How can a small protein grip a helix that is crowded with charge? On the copper chaperone PCu(A)C from Ignavibacteria, this site mixes glutamates and lysines with alanine, leucine and methionine, beside strands and loops bearing histidine and aspartate. A binder must cover the nonpolar patches while accommodating the charges around them.

The target sequence is: MKKLMIIVLSLFIFFGCQEQKEEQIKEKESAKSELQKAMKEAETGLHIVDAWVRPAAMNRNTGVFFSVMNHTDDNDTLIAAKTDIAEETEIHETFKQGDDMMGMREVEFIVIEAGTVLEFKPMSYHVMLINLNEELLPEQEIELKLEFKQAGELKIKAKVEDRMPKMQTKEDKTKMEM

The starting design, a 76-residue minibinder, is: QKPPSRFFQNVLRIFRLMVADVERRNITRESKDAAVDEIMRKYVPKLPGTMSRHQVRQAARALRRMVRALIRIQLN

A model of the two together, with the target as the first chain:
């Protein structure tokens, strides 16, 4: 009886120690994997950050904005955008028509120079979603696929946000509210 | 292979400073989050002033993930 109880107690302590050791090993390997992943992501040549989209009703148009970081030594080119939540997408640029007047036009592509950051913002470039098939409300997220000539297809998530425009003309404001 | 980008070189340079600091500290599981915040406040400002706001933000995001993982390795 006493010898069996001592053996059982020893086995219980051993299994507890073994489980603790295995958990520490798994945690250490998980942390090493996260370090490697974070380093690889920092080394990756093209990043898209700070993505957001204006709230809008179904069957309306809206703008998607983000920044493209090109950490590579080569230029890249944004050539297309795709989403399941709109009938069409267009790449637009804002241009100066005169004093305090801004216009927008569709472009076929936008170059992101090597080693630079290009901001897609209301008074610059943006992706236009044409004829939404659902309402976009603040705090929601949408998925957008961006096609780059060199980097290929990158998937992003854009948060629906009611951000104040930094600079707008009456013309720009009317066009974007269509 | 291609040399590392200037962006990545800056991230690595700052991370090496963070590694040295972590090695000098007595970090516990209870002090981990505070140590990450303190190390970030100390070394992120040493990123070059020529970096854009978005580049600094992305570098800081990467460095926070890297130093948090480093501390987790050390604790286990």
């Amino acid at each position: 009886m006493k010898k069996l109880m001592i053996i059982v107690l020893s086995l219980f302590i051993f299994f507890g120690c073994q489980e603790q050791k295995e958990e520490q090993i798994k945690e250490k390997e998980s942390a090493k994997s996260e370090l490697q992943k974070a380093m690889k992501e920092a080394e990756t040549g093209l990043h898209i950050v700070d993505a957001w989209v204006r709230p809008a009703a179904m069957n309306r148009n809206t703008g998607v904005f983000f920044s493209v970081m090109n950490h590579t030594d080569d230029n890249d080119t944004l050539i297309a955008a795709k989403t399941d939540i709109a009938e069409e997408t267009e790449i637009h640029e804002t241009f100066k028509q005169g004093d305090d007047m801004m216009g927008m036009r569709e472009v076929e592509f936008i170059v992101i120079e090597a080693g630079t950051v290009l901001e897609f913002k209301p008074m610059s470039y943006h992706v236009m979603l044409i004829n939404l098939n659902e309402e976009l409300l603040p705090e929601q997220e949408i998925e957008l696929k961006l096609e780059f000539k060199q980097a290929g297809e990158l998937k992003i998530k854009a948060k629906v946000e009611d951000r104040m425009p930094k600079m707008q003309t009456k013309e720009d404001k009317t066009k974007m509210e269509m | 292979q291609k040399p590392p980008s200037r962006f990545f070189q800056n991230v690595l340079r700052i991370f090496r400073l963070m590694v040295a600091d972590v090695e000098r500290r007595n970090i516990t599981r209870e002090s981990k989050d505070a140590a990450v915040d303190e190390i970030m406040r100390k070394y992120v400002p040493k990123l070059p002033g020529t970096m854009s706001r978005h580049q600094v933000r992305q570098a800081a995001r990467a460095l926070r993930r890297m130093v948090r993982a480093l501390i987790r390795i050390q604790l286990n």

All structures here are computed, and each gain or loss of binding is a prediction that no experiment has checked.

At the start, the binder's third helix lies along the target helix from Glu27 to Glu41, while its first helix presents Phe7, Phe8 and Phe15. Each variant is compared with the incumbent, the best design so far. Replacements always refer to the binder.

## Positions 52 and 62

What does S52M/A62L do? It is predicted to strengthen binding. Binder Ala62 only grazes target Ala38 and Ala42, whereas Leu62 packs against Glu41 and Ala42, plausibly filling space above the small alanine. Loop position 52 stays peripheral, trading a faint touch on target Val117 for one on Gly115. Binder Arg6 also gains a backbone hydrogen bond to target Asp73. Leucine looks the likelier contributor, though it is not tested alone. Both replacements enter the incumbent.

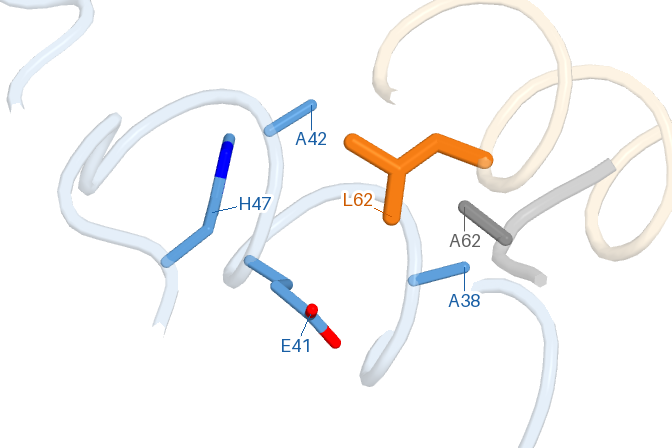
A62L beside target Ala38, Glu41, Ala42 and His47, with the old side chain gray, the new one orange and target residues blue. Throughout, dashed lines are the polar contacts of just the one model drawn; the discussion ignores those that don't recur across predictions.

## Positions 5 and 62

How does S5D/L62Q fare? Predicted binding weakens. In the binder's opening loop, Asp5 hydrogen-bonds to target His71, which serine hardly reaches. Gln62 keeps target Ala42 but loses Glu41, and a polar amide may be a poorer cover for alanine than leucine is. The incumbent stays.

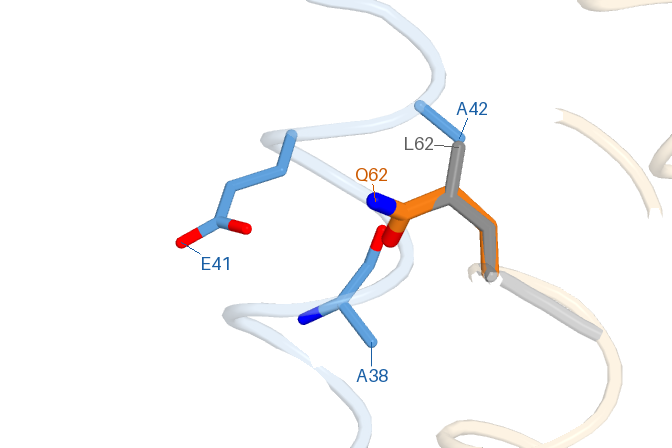
L62Q near target Ala38, Glu41 and Ala42, with the old binder laid onto the new pose.

## Positions 7 and 69

What follows from F7Y/A69P? The pair is predicted to weaken binding greatly, and no reliable bound arrangement emerges. In the incumbent, Phe7 rests on target His47 and His71, and Ala69 on Glu34 and Leu35. Proline lacks a backbone NH and could disrupt the third helix, although tyrosine's added hydroxyl cannot be ruled out.

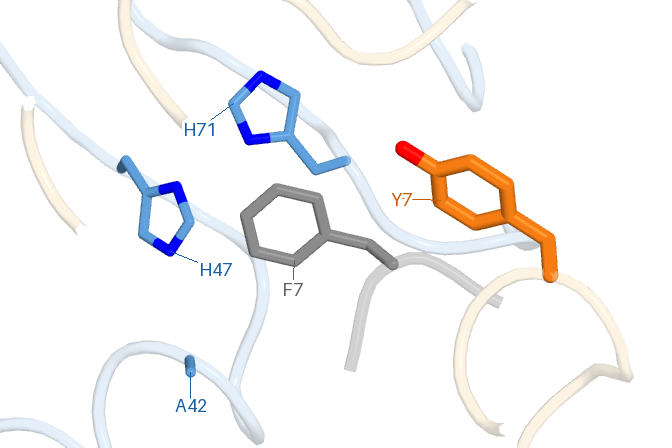
F7Y near target Ala42, His47 and His71, with the variant laid onto the earlier design's pose.

## Positions 8 and 65

Does F8E/R65Q help? The model expects weaker binding. Glu8 lies against target Ala42 and Glu43 as phenylalanine does, but brings a negative charge next to another. Gln65 gives up arginine's salt bridge to target Glu41 and only brushes Ala38. Either change could be unfavorable on this acidic stretch.

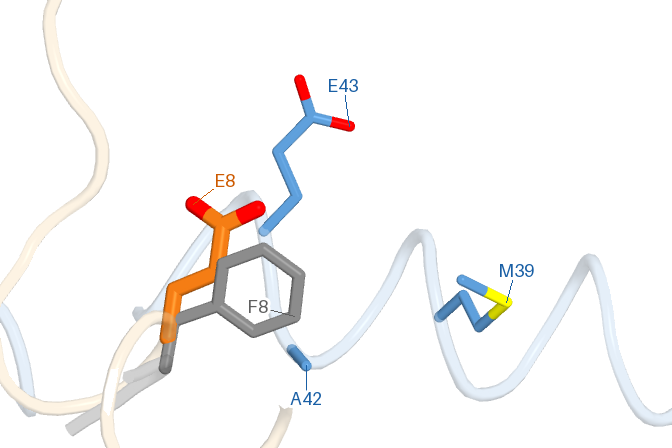
F8E beside target Met39, Ala42 and Glu43.

## Positions 58 and 62

What happens with Q58D/L62P? Binding is predicted to weaken. Binder Gln58 packs on target His47 and His71; the shorter aspartate hydrogen-bonds to His71 but leaves His47. Pro62 retains target Ala42, loses Glu41 and probably strains the third helix. The variant is set aside.

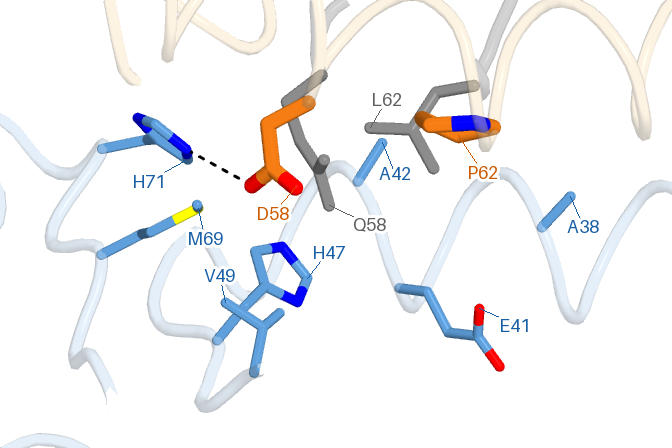
Q58D/L62P among target Glu41, Ala42, His47 and His71.

## Positions 2 and 8

Where does K2R/F8M lead? It lowers predicted affinity. Arg2, in the opening loop, preserves lysine's salt bridge to target Asp74 but not its hydrogen bond to Gln150. Met8 still meets target Ala42 and Glu43, though a flexible chain may cover them less well than a flat ring.

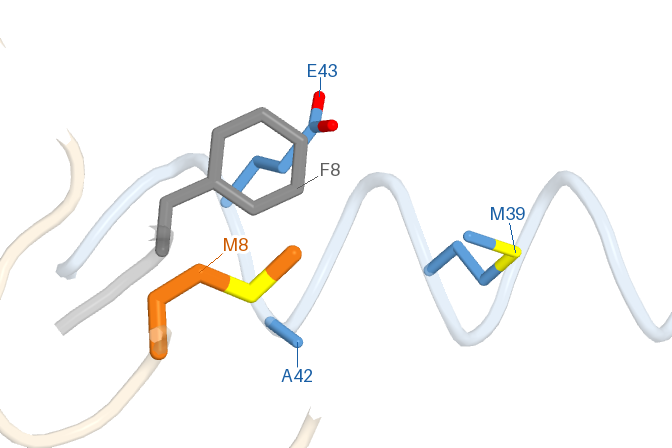
F8M beside target Met39, Ala42 and Glu43.

## Positions 58 and 75

What comes of Q58Y/L75V? Stronger binding is predicted. Tyr58 meets the same target residues as glutamine, His47 and His71, presumably offering their rings a broader, more rigid surface. Neither leucine nor valine at binder position 75 makes lasting target contact, which points toward tyrosine without proving its role.

Elsewhere, binder Ser5 and Arg6 settle against target Thr72 and Asp73, respectively, while Phe7 leaves target His47 and Leu62 leaves target Glu41. This variant becomes the incumbent, carrying all its replacements forward.

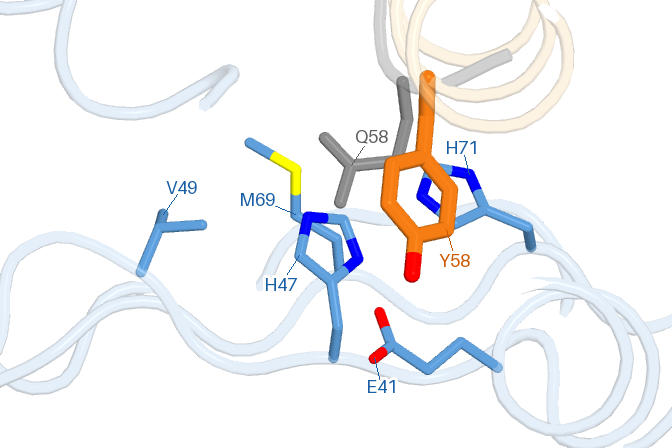
Q58Y among target Glu41, His47, Val49, Met69 and His71.

## Positions 66 and 73

How does the interface take M66F/I73M? The prediction is for weaker binding. In the third helix, Phe66 adds target Ala38 to methionine's partners, Leu35 and Met39. Met73 keeps target Ala31 and Lys32 but loses isoleucine's contact with Lys28. Far away, binder Arg6 loses its salt bridge to target Asp73, so the new shapes may shift how the binder sits.

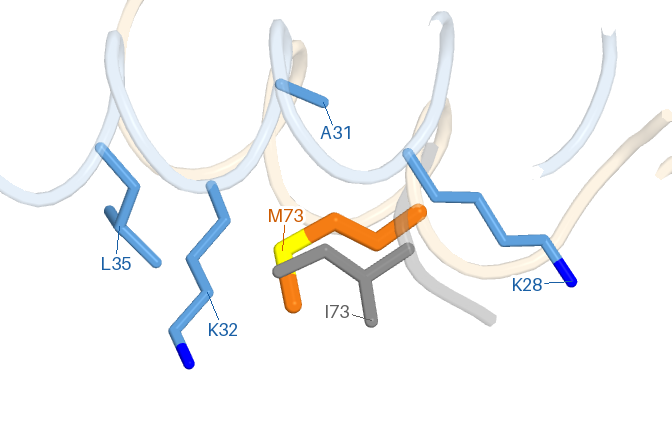
I73M beside target Lys28, Ala31, Lys32 and Leu35.

## Positions 8 and 57

What is the effect of F8N/R57A? It is predicted to weaken binding sharply. Asn8 remains against target Ala42 and Glu43, with far less nonpolar surface than phenylalanine. Binder position 57 has no persistent partner before or after. Binder Leu12 leaves target Met39 and Arg6 loosens from target Asp73, suggesting that the first helix is less well seated.

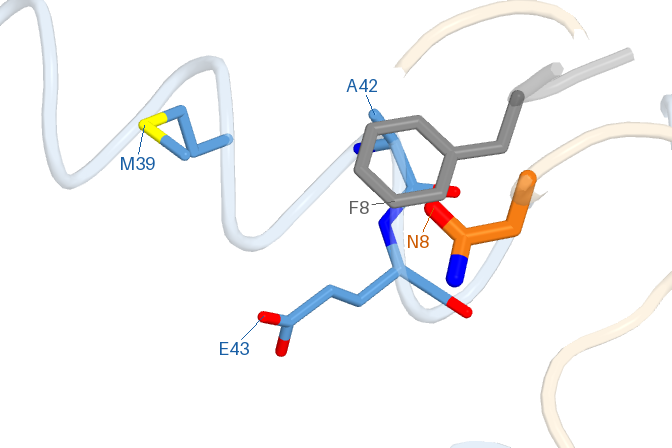
F8N beside target Met39, Ala42 and Glu43.

## Positions 7 and 54

How does F7L/H54L compare? Predicted affinity falls steeply. The leucines keep the old partners, target His71 for position 7 and target Val117 for position 54, but binder Ser5 and Arg6 lose their packing on the target's Thr72 and Asp73. Ring shape may matter at one or both positions; the contacts do not say which.

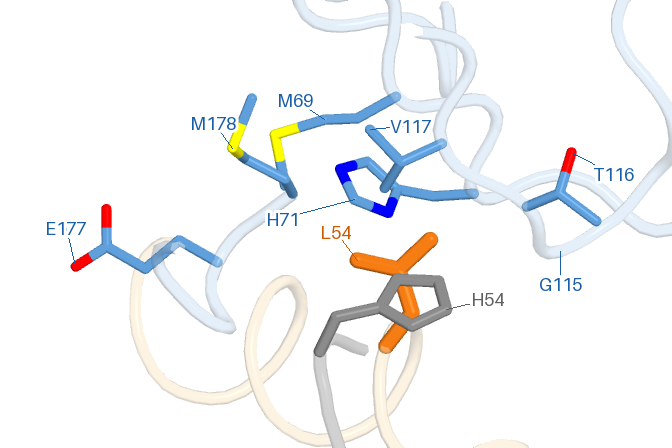
H54L near target Met69, His71, Gly115 and Val117.

## Positions 66 and 73 again

What about M66E/I73Y? Much weaker binding is predicted, and the model cannot place the binder with confidence. Glu66 would put a charge where methionine covers target Leu35 and Met39. Tyr73 may be too bulky for isoleucine's place over target Ala31. Without a dependable structure, both explanations are tentative.

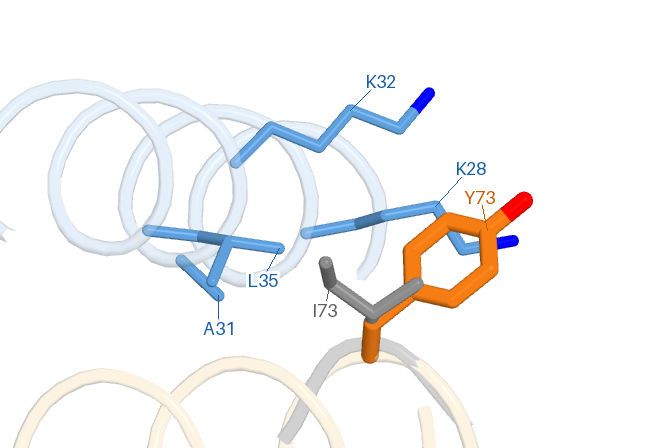
I73Y near target Lys28, Ala31, Lys32 and Leu35, with the variant laid onto the earlier design's pose.

## Positions 8 and 57 again

What does F8L/R57Y bring? It brings a large predicted loss of binding. Leu8 still touches target Ala42 and Glu43, and Tyr57, like the arginine before it, has no steady partner. These contacts do not explain the drop. Leucine may be an inadequate substitute for the ring, but both Arg57 replacements fare badly, so that residue could matter indirectly.

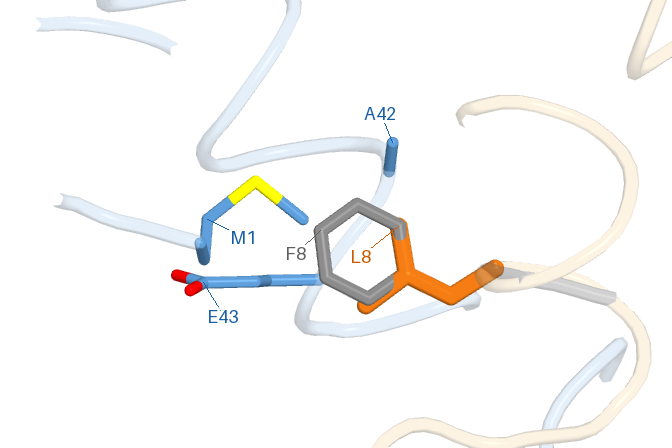
F8L near target Ala42 and Glu43, with the old binder laid onto the new pose.

## Positions 2 and 12

Is K2R/L12M an improvement? Binding is expected to weaken greatly. Lys2 only skims target Asp74 and Gln150 in this incumbent, while Arg2 hydrogen-bonds to Gln150. In the first helix, Met12 keeps leucine's contact with target Met39. Binder Arg6 loses its packing on target Asp73, but little else accounts for so large a change.

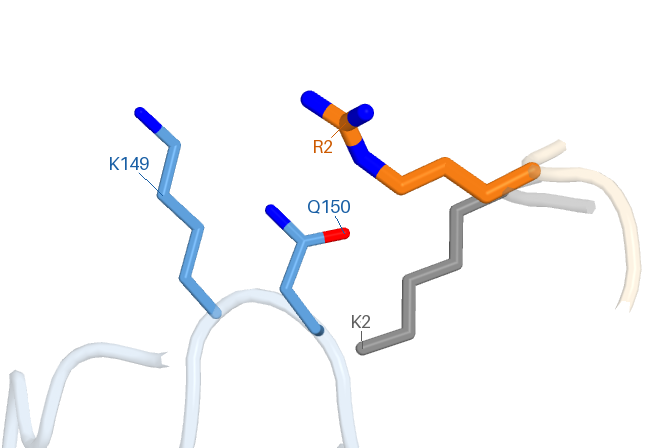
K2R near target Lys149 and Gln150, with the old binder laid onto the new pose.

## Positions 61 and 65

How does R61L/R65F turn out? The variant is predicted to weaken binding. Binder position 61 has no regular target contact either way. Arg65 forms salt bridges to target Glu34 and Glu41 and packs on Ala38, which Phe65 scarcely touches. As with glutamine earlier, losing the charge pairing probably costs, even though arginine sits near the target's positive Lys37.

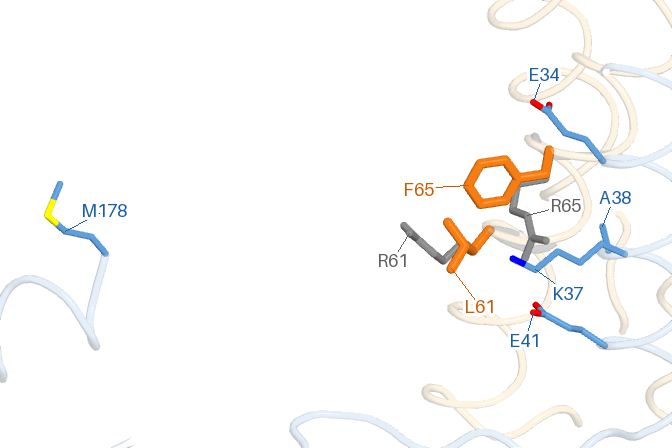
R61L/R65F near target Glu34, Lys37, Ala38 and Glu41.

## Positions 6 and 62

What results from R6L/L62F? Computed binding is weaker. Leu6 keeps the backbone hydrogen bond to target Asp73 but loses arginine's salt bridge and packing there. Phe62 reaches beyond target Ala42 to Glu41 and His47, while binder Leu12 leaves target Met39. The wider reach evidently brings no net gain in this pairing.

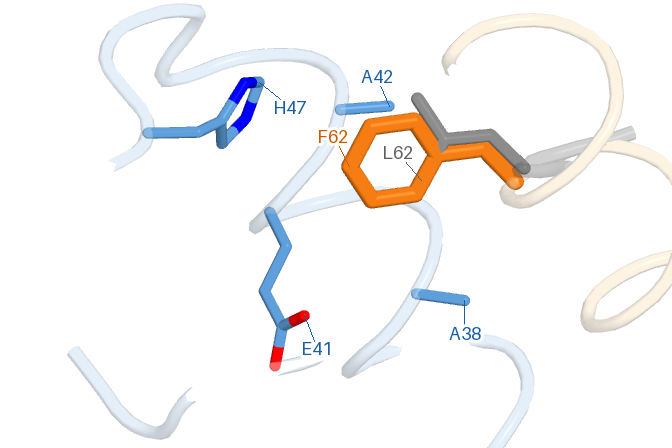
L62F among target Ala38, Glu41, Ala42 and His47.

## Positions 8 and 73

How does F8Y/I73T perform? It reduces predicted affinity. Tyr8 retains the ring and the contacts with target Ala42 and Glu43, adding a hydroxyl that may be costly to shield from water. Thr73, smaller and more polar than isoleucine, holds target Ala31 and Lys32 but loses Lys28, as methionine does.

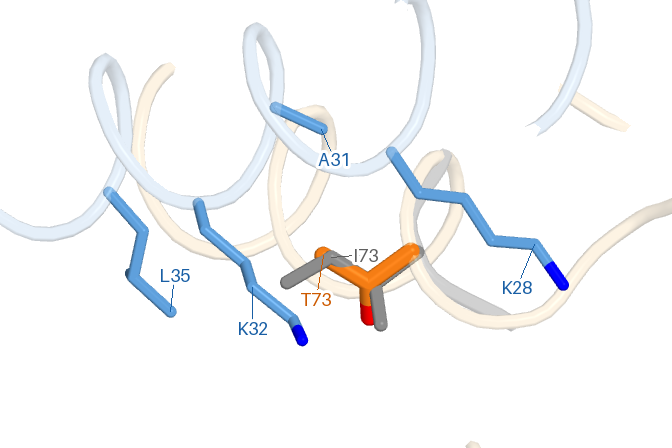
I73T beside target Lys28, Ala31, Lys32 and Leu35.

## Positions 8 and 72

What does F8M/R72G change? Binding is predicted to weaken markedly. Met8 again keeps target Ala42 and Glu43. Gly72 loses arginine's salt bridge to target Glu27, its hydrogen bond to Ser30 and most of its contact with Ala31, and may also loosen the helix end. Binder Arg29 now pairs with target Glu27, apparently without making up the loss.

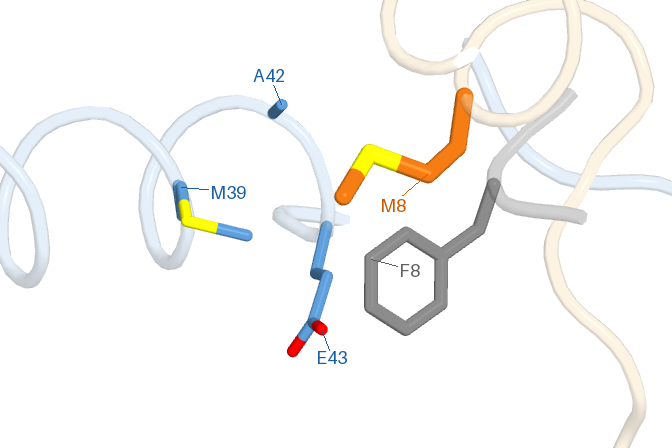
F8M near target Met39, Ala42 and Glu43.

## What the target wants

The best design carries S52M/Q58Y/A62L/L75V. It has a confidently modelled interface and is predicted to bind much more strongly than the start.

Its sequence is: QKPPSRFFQNVLRIFRLMVADVERRNITRESKDAAVDEIMRKYVPKLPGTMMRHQVRYAARLLRRMVRALIRIQVN

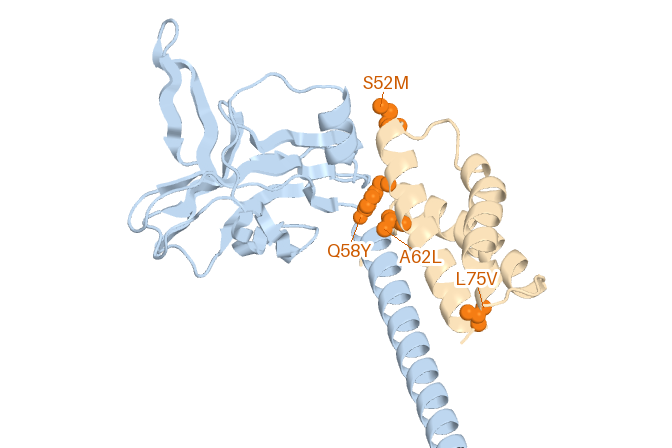
The final complex, with the target pale blue, the binder pale orange and the side chains that differ from the start as orange spheres.

Because the replacements come in pairs, preferences at single positions are inferences. The predictions favor nonpolar side chains along the target helix: binder Leu62 over target Ala42, Met66 over Leu35 and Met39, a small Ala69 against Glu34 and Leu35, and Ile73 over Ala31 and the flanking lysines. On the first helix, Leu12 and Phe15 add cover for target Met39 and Leu35.

They also favor rings: binder Tyr58 against target His47 and His71, Phe7 against His71, His54 against Val117, and Phe8 against Ala42 and Glu43. Every variant that replaces Phe8 is predicted to bind more weakly. Arginines suit the acidic edges, with binder Arg6 at target Asp73, Arg65 at Glu34 and Glu41, and Arg72 at Glu27.

The predictions argue against removing those arginines, placing proline or glycine in the third helix, and putting acids against nonpolar patches or other acids. Extra bulk or a new hydrogen bond does not by itself ensure stronger predicted binding.